The target is dihydroneopterin aldolase.

Target sequence: MATDAQQACFEAGIKFGALYHQFAGTPVSPASAPSLETAIEESIRNQPFCEGVAVDIKTERLDVEHGYTELTGEYMDVELRIDYEGTTVAAEMAMDDGYPLMRLAEIDP

Starting binder sequence: PPLSPTAEKVAEAIVDGYRFEGFADDERNELTVQVYDENGNVVFEMIMIFLNEKDVFAILYLKGEYEPFTFKLN

A model of the two together, with the target as the first chain:
């Protein structure tokens, strides 16, 4: 049986997994990035136990040689807050030294 | 990567038709989330290692034609 902390972390995994699966590979440009951020945030925010989500697509990192880039984790910072029945998780993902770094900043039973 | 032999499934969910499973390994202080596509292939895996009550080291593996990513907590 999962503990409340394990359940809260599982919910965080769901939101990151859904984010990557649903939106990775989507064409993005500096002009379209704000609309895509909004779409991702609304999709994830509507899932159960999601207290908040913020996506910041780093347009300065986009390689737009062909007018767009396919979105991957290297181009975005993600903040996520989960509240699973009183247990909270705050998680961040951002690029650090050439690869995505995830940090679970808080688990509060 | 293969699940730890002491891991046990403790959670599951379906989101947009994709199956998510959570596996806990209390001996290793790990929680693994796996996501399966329609064909049963793992397309996303996150391994969370609990360093203490508040801090988790996470390893992210994205399946497909891309390389897995490895993270560490600050």
């Amino acid at each position: 049986m999962a503990t409340d902390a394990q359940q809260a972390c599982f919910e965080a995994g769901i939101k990151f997994g859904a984010l990557y699966h649903q939106f990775a590979g989507t064409p993005v440009s500096p002009a379209s990035a704000p609309s895509l951020e909004t779409a991702i945030e609304e999709s994830i925010r509507n899932q159960p136990f999601c207290e908040g989500v913020a996506v910041d697509i780093k347009t300065e990192r986009l390689d737009v040689e062909h007018g767009y880039t396919e979105l991957t984790g290297e181009y975005m910072d993600v903040e996520l807050r989960i509240d699973y029945e009183g247990t909270t998780v705050a998680a961040e993902m951002a690029m650090d030294d050439g690869y995505p770094l995830m940090r679970l900043a808080e688990i509060d039973p | 990567p293969p699940l730890s032999p002491t891991a046990e499934k403790v959670a599951e969910a379906i989101v947009d038709g994709y199956r998510f499973e959570g596996f806990a390994d209390d001996e290793r202080n790990e929680l693994t989330v796996q996501v399966y596509d329609e064909n049963g292939n793992v397309v996303f895996e996150m391994i969370m290692i609990f360093l203490n009550e508040k801090d988790v080291f996470a390893i992210l593996y994205l399946k497909g034609e891309y390389e897995p990513f490895t993270f560490k907590l600050n």

Every structure here is a computed model of binder and target together, and every outcome is a prediction rather than a measurement.

Problem: The starting binder is the first template, the best design so far against which a candidate is judged. Its V10, on the first strand, rests against target M1 and A2. Would V10I strengthen the predicted grip?

Solution: No, the predicted grip is far weaker, and the binder has no reliable placement. Isoleucine adds only one carbon, and the contacts do not explain so large a loss.

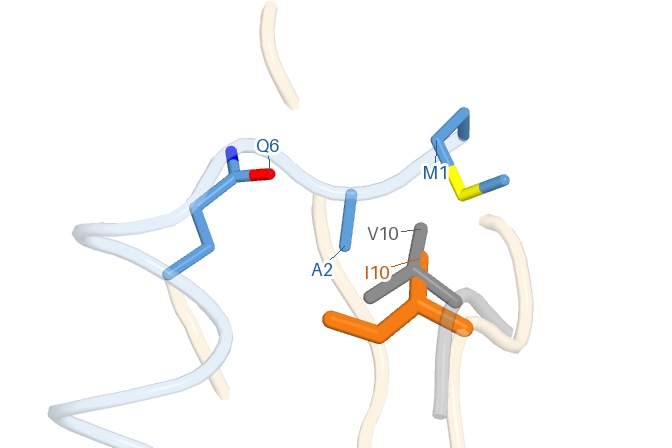
V10I near target M1, A2 and Q6, with the old side chain in gray, the new one in orange and target residues in blue. In every panel, a dashed line is a polar contact in that particular model; a bond that most other predictions lack is treated as absent in the text.

Problem: Binder L31, on the third strand, meets the helical target residues Q6, C9 and F10, while binder loop residue K54 grazes target L104. Would L31T with K54V make the binder better?

Solution: Probably not; it looks much worse, and its position on the target becomes uncertain. Threonine may be too short and polar to replace leucine, though the two effects cannot be separated.

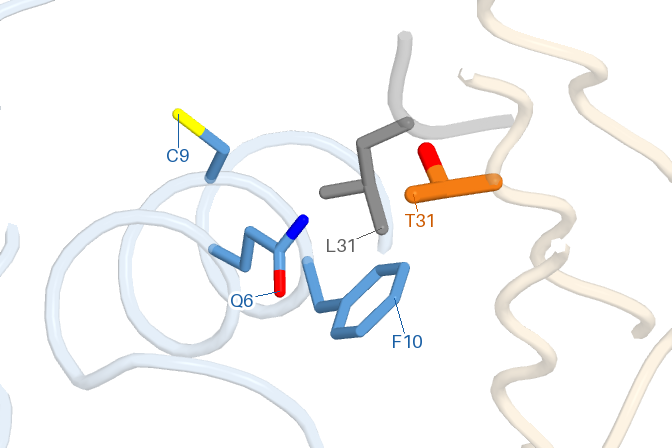
L31T beside target Q6, C9 and F10.

Problem: Binder M48, on the fourth strand, touches target C9, and binder F71, on the sixth, lies against target L101 and M102. Would M48L with F71V disrupt modelled binding?

Solution: Yes, binding is predicted to be severely disrupted, with no convincing complex. Both replacements have less reach and may leave gaps, but either could be responsible.

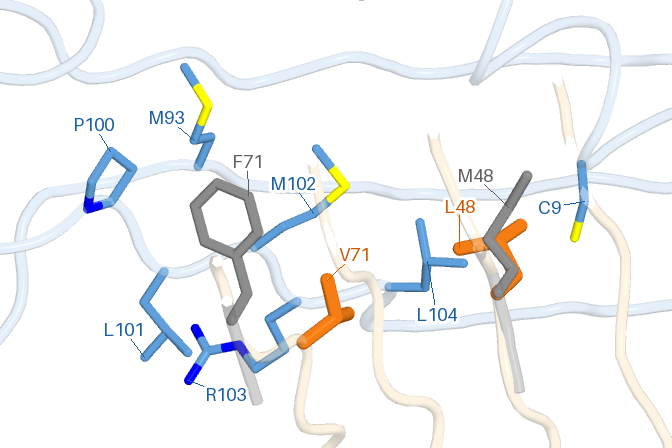
F71V and M48L laid onto the template's pose, near target C9, L101, M102 and L104.

Problem: L31Q replaces the binder leucine that covers target Q6, C9 and F10. Is this candidate expected to bind more strongly than the template?

Solution: No, it is predicted to be far weaker and cannot be docked with confidence. Both candidates with a polar residue here fare badly, suggesting that this patch prefers a hydrophobic partner.

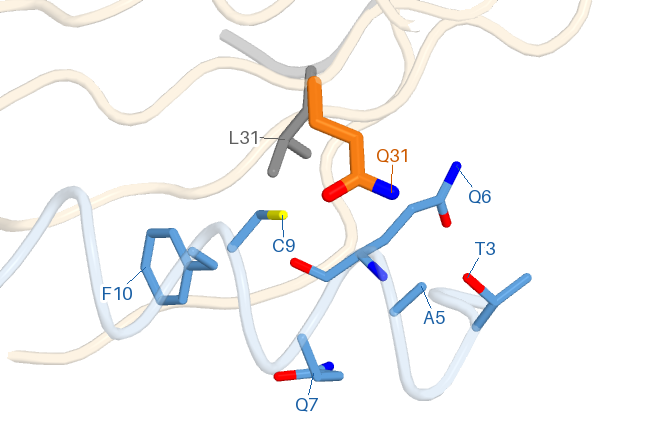
L31Q laid onto the template's pose, near target Q6, C9 and F10.

Problem: Binder F20, on the second strand, lies along the target helix at F10, I14, G17 and A18. Would F20L tighten the modelled grip?

Solution: No, the modelled grip weakens greatly, leaving no trustworthy arrangement. Target G17 has no side chain, and leucine probably fills the space above it less well than an aromatic ring.

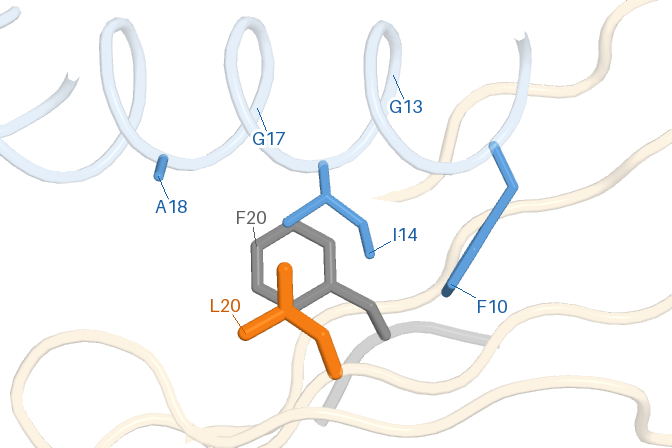
F20L facing target F10, I14, G17 and A18.

Problem: Binder V10 contacts target M1 and A2, and binder F44, on the fourth strand, covers target F16, G17 and Y20. Would V10Y with F44L improve the binder?

Solution: Probably not; it looks far worse, with no dependable fit. Added bulk at position 10, the missing ring at 44, or both could account for this.

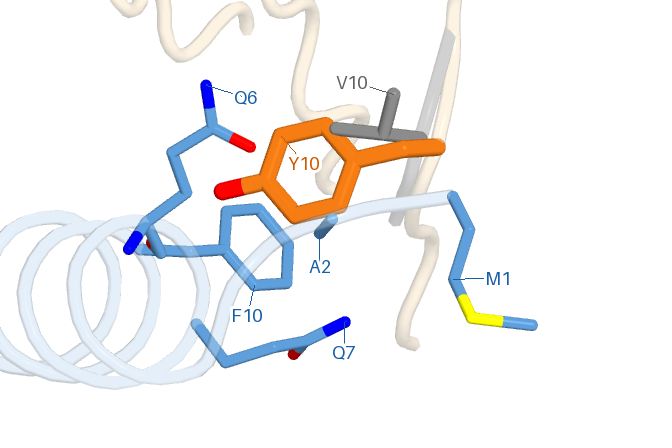
V10Y laid onto the template's pose, near target M1, A2, Q6 and F10.

Problem: Binder V15, on the first strand, brushes target I14 and Q47, while binder F50, on the fourth, presses on target C9. Would V15N with F50I disrupt predicted binding?

Solution: Yes, predicted binding suffers heavily, and the binder's placement is unresolved. Asparagine suits strands less well than valine, and isoleucine may fall short of target C9, but neither edit is tested alone.

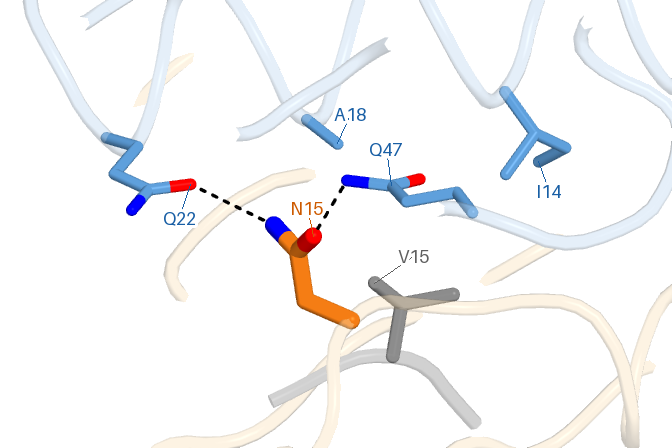
V15N near target I14, A18, Q22 and Q47.

Problem: F20Y adds a hydroxyl to the binder ring that sits over target F10, I14, G17 and A18. Is this candidate predicted to be a stronger binder than the template?

Solution: Yes, it is predicted to be much stronger, and F20Y enters the template. Binder Y20 stays against target F10 and I14 and forms a hydrogen bond to the backbone of target A18, although binder Y18 loses its bond to target H21. The gain likely comes from adding a polar anchor while keeping the ring that leucine lacks.

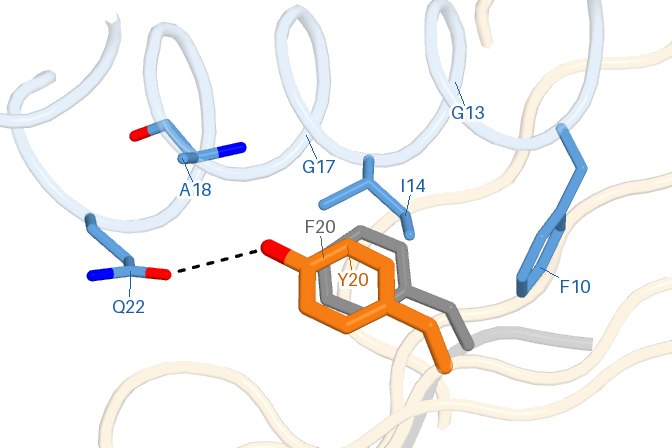
F20Y facing target F10, I14, G17 and A18.

Problem: Binder D16, in a loop, hydrogen-bonds to target Q22, and binder K72, on the sixth strand, just reaches target L104. Would D16L with K72W strengthen the computed grip?

Solution: No, the computed grip is much weaker, and no clear binding mode emerges. Leucine's side chain cannot make the hydrogen bond, though the bulky tryptophan may also contribute.

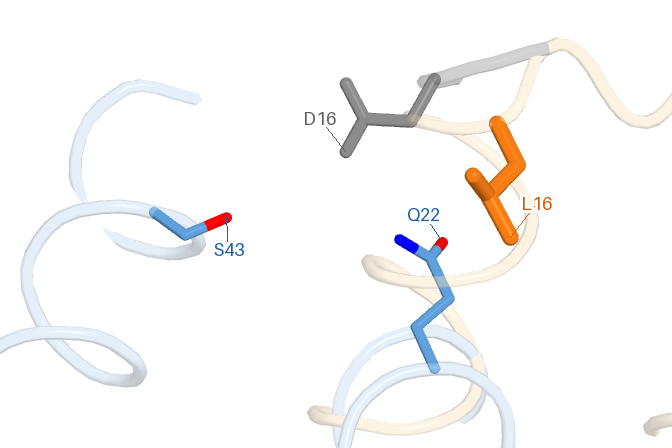
D16L laid onto the template's pose, near target Q22 and S43.

Problem: In the present template, binder F71 leans on target M102. Would F71I make the binder better?

Solution: Probably not; it looks about the same, so the template keeps F71. Isoleucine contacts target M102 and L104, suggesting that in this pose a sizeable aliphatic side chain serves as well as a ring.

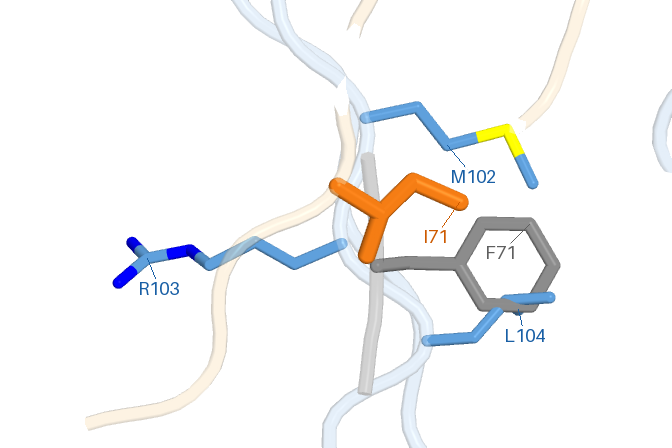
F71I near target M102, R103 and L104, with the template laid onto the new pose.

Problem: Binder E12, on the first strand, has only glancing contact with target F10. Would E12I disrupt modelled binding?

Solution: No, modelled binding looks undisturbed, and the template is unchanged. Isoleucine also only skims target F10, so its hydrophobic surface probably finds little to bury.

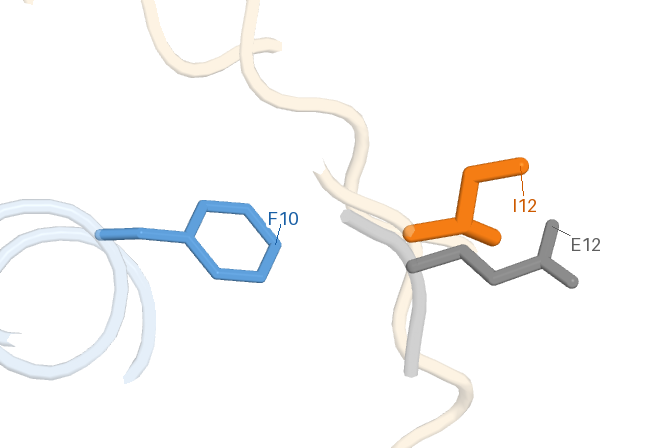
E12I beside target F10.

Problem: Binder V33, on the third strand, nestles against target F10 and G13. Is the V33A candidate expected to bind more strongly than the template?

Solution: No, it is expected to bind far more weakly, and its location is in doubt. Removing two methyl groups opposite a glycine likely leaves a cavity.

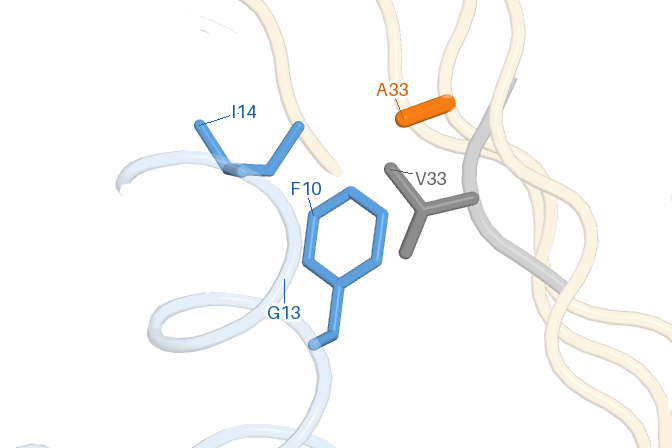
V33A facing target F10, G13 and I14.

Problem: Binder G22, on the second strand, lies just within reach of target F10. Would G22Y strengthen the predicted hold on the target?

Solution: No, the predicted hold is far weaker, with no credible docking. There may be no room for a large ring between this strand and the target helix.

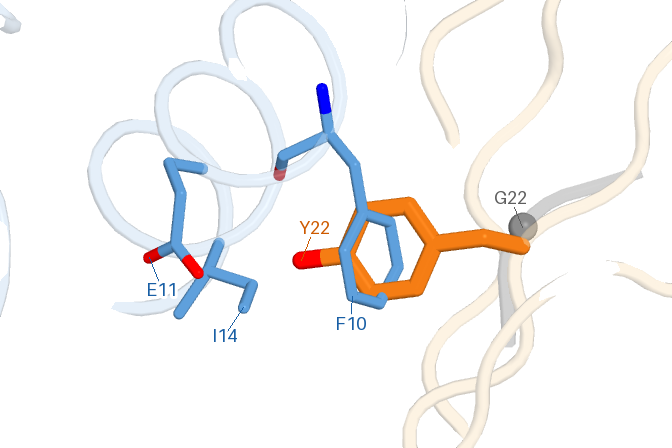
G22Y laid onto the template's pose, near target F10, E11 and I14.

Problem: Binder D16 hydrogen-bonds to target Q22, and binder F44 sits against target F16, G17 and Y20. Would D16Y with F44Y give a better binder?

Solution: Probably not; it looks much worse, and the modelled complex is unreliable. The loop may lose its hydrogen bond, or the hydroxyl at 44 may be buried without a partner. The pairing leaves the cause open.

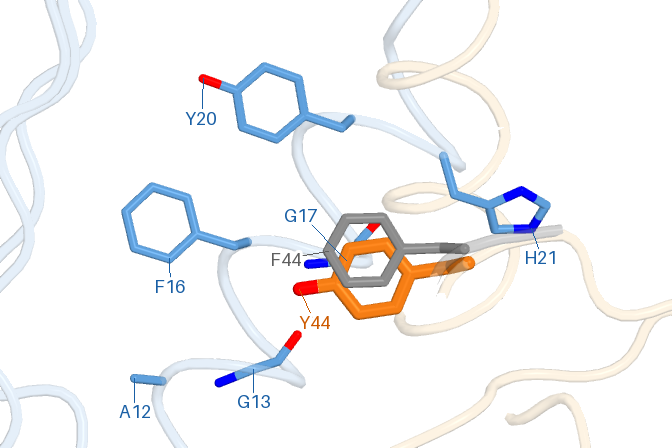
F44Y laid onto the template's pose, near target G13, F16, G17 and Y20.

Problem: Binder V43, on the fourth strand, touches target H21, and binder L62, on the fifth, touches target Y20. Would V43I with L62Y disrupt predicted binding?

Solution: No, predicted binding improves, and both edits join the template. Binder I43 keeps the contact with target H21. Binder Y62 spreads across target Y20, H21 and A24 and hydrogen-bonds to the backbone of target Y20. Wider coverage near the helix end plausibly helps, but neither edit can be credited alone.

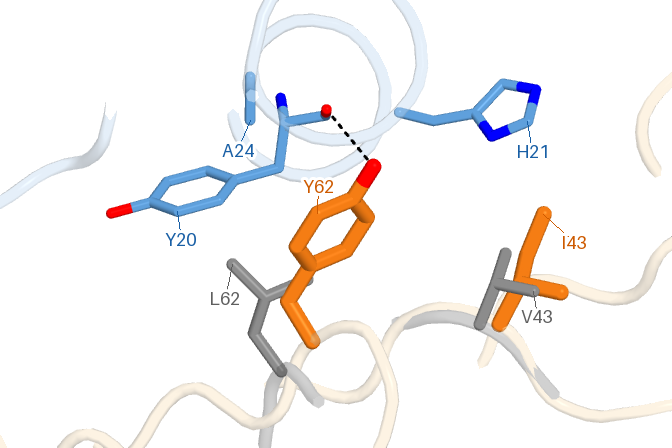
L62Y and V43I beside target Y20, H21 and A24.

Problem: Binder A13, on the first strand, fits against target F10. Is the A13M candidate predicted to be a stronger binder than the template?

Solution: No, it is predicted to be much weaker and finds no well-defined position. A methyl group seems to suit this gap, which methionine probably overfills.

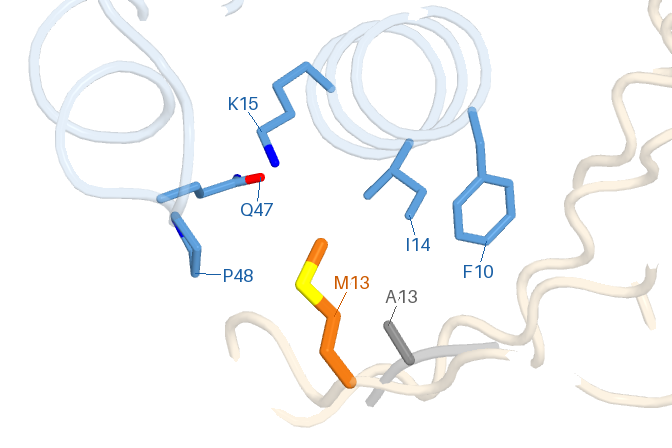
A13M near target F10, I14 and Q47.

Problem: On the binder's sixth strand, E67 grazes target Y20, and F69 contacts target M93, P100, L101 and M102. Would E67A with F69A strengthen the modelled grip?

Solution: Yes, the modelled grip strengthens, and both edits are kept. The binder shifts, and both alanines rest on target M93. Binder T70 gains a backbone-to-backbone hydrogen bond with target E92, binder L60 reaches target F16, and binder F71 reaches target C9. In exchange, binder M46 and V56 part from target M102 and L104, respectively, and binder Y62 loses its hydrogen bond. Smaller side chains may let the sixth strand approach and pair with a target strand, though each edit's share is unknown.

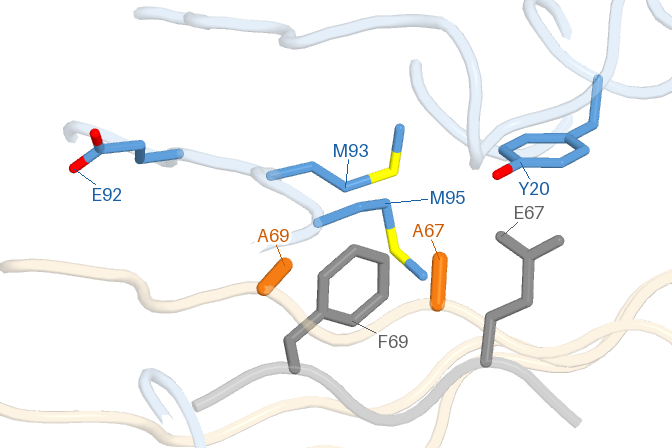
F69A and E67A near target Y20, E92, M93 and M95, with the previous template laid onto the new pose.

The best design overall carries F20Y, V43I, L62Y, E67A and F69A. It ranks far above the start in the predictions, and its interface is modelled with confidence.

Final binder sequence: PPLSPTAEKVAEAIVDGYRYEGFADDERNELTVQVYDENGNVIFEMIMIFLNEKDVFAILYYKGEYAPATFKLN

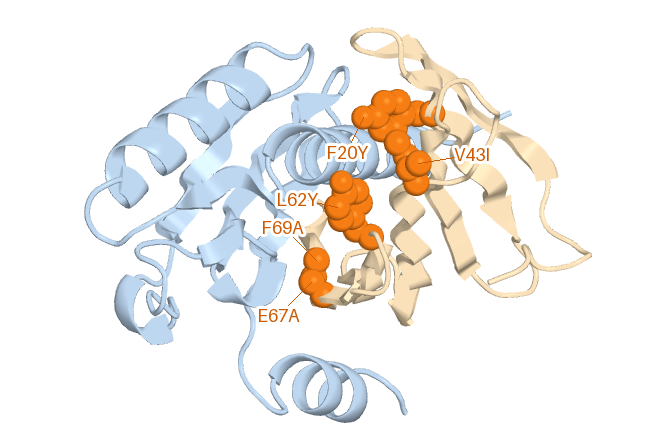
The whole final complex, with the target in pale blue, the binder in pale orange and side chains that differ from the start as orange spheres.

Against this target, the predictions favor a largely hydrophobic sheet laid along the helix from target Q6 to Q22. The clearest preference is for tyrosine at binder position 20, where it covers target F10, I14 and G17 and hydrogen-bonds to the backbone of A18. Binder position 31 favors leucine over a polar residue, 33 the bulk of valine, and 13 and 22 the small size of alanine and glycine. Binder F44, M46 and L60 cover target F16, binder M48 and F50 meet target C9, and the binder pair I43 and Y62 is favored around target H21. In the final model, binder D16, Y18 and D26 add hydrogen bonds to target Q22, H21 and Q6, respectively.

The predictions also favor alanines together at binder positions 67 and 69. With them, binder T70, K72 and N74 pair backbone to backbone with target E92, A90 and T88, while binder F71 and L73 set hydrophobic side chains against both the target helix and that strand.

The single edits to avoid, by these predictions, are added bulk at binder positions 10, 13 or 22, a smaller side chain at 20 or 33, and a polar one at 31. Replacing binder D16, F44, M48 or F50 also looks risky, although that evidence comes only from paired edits.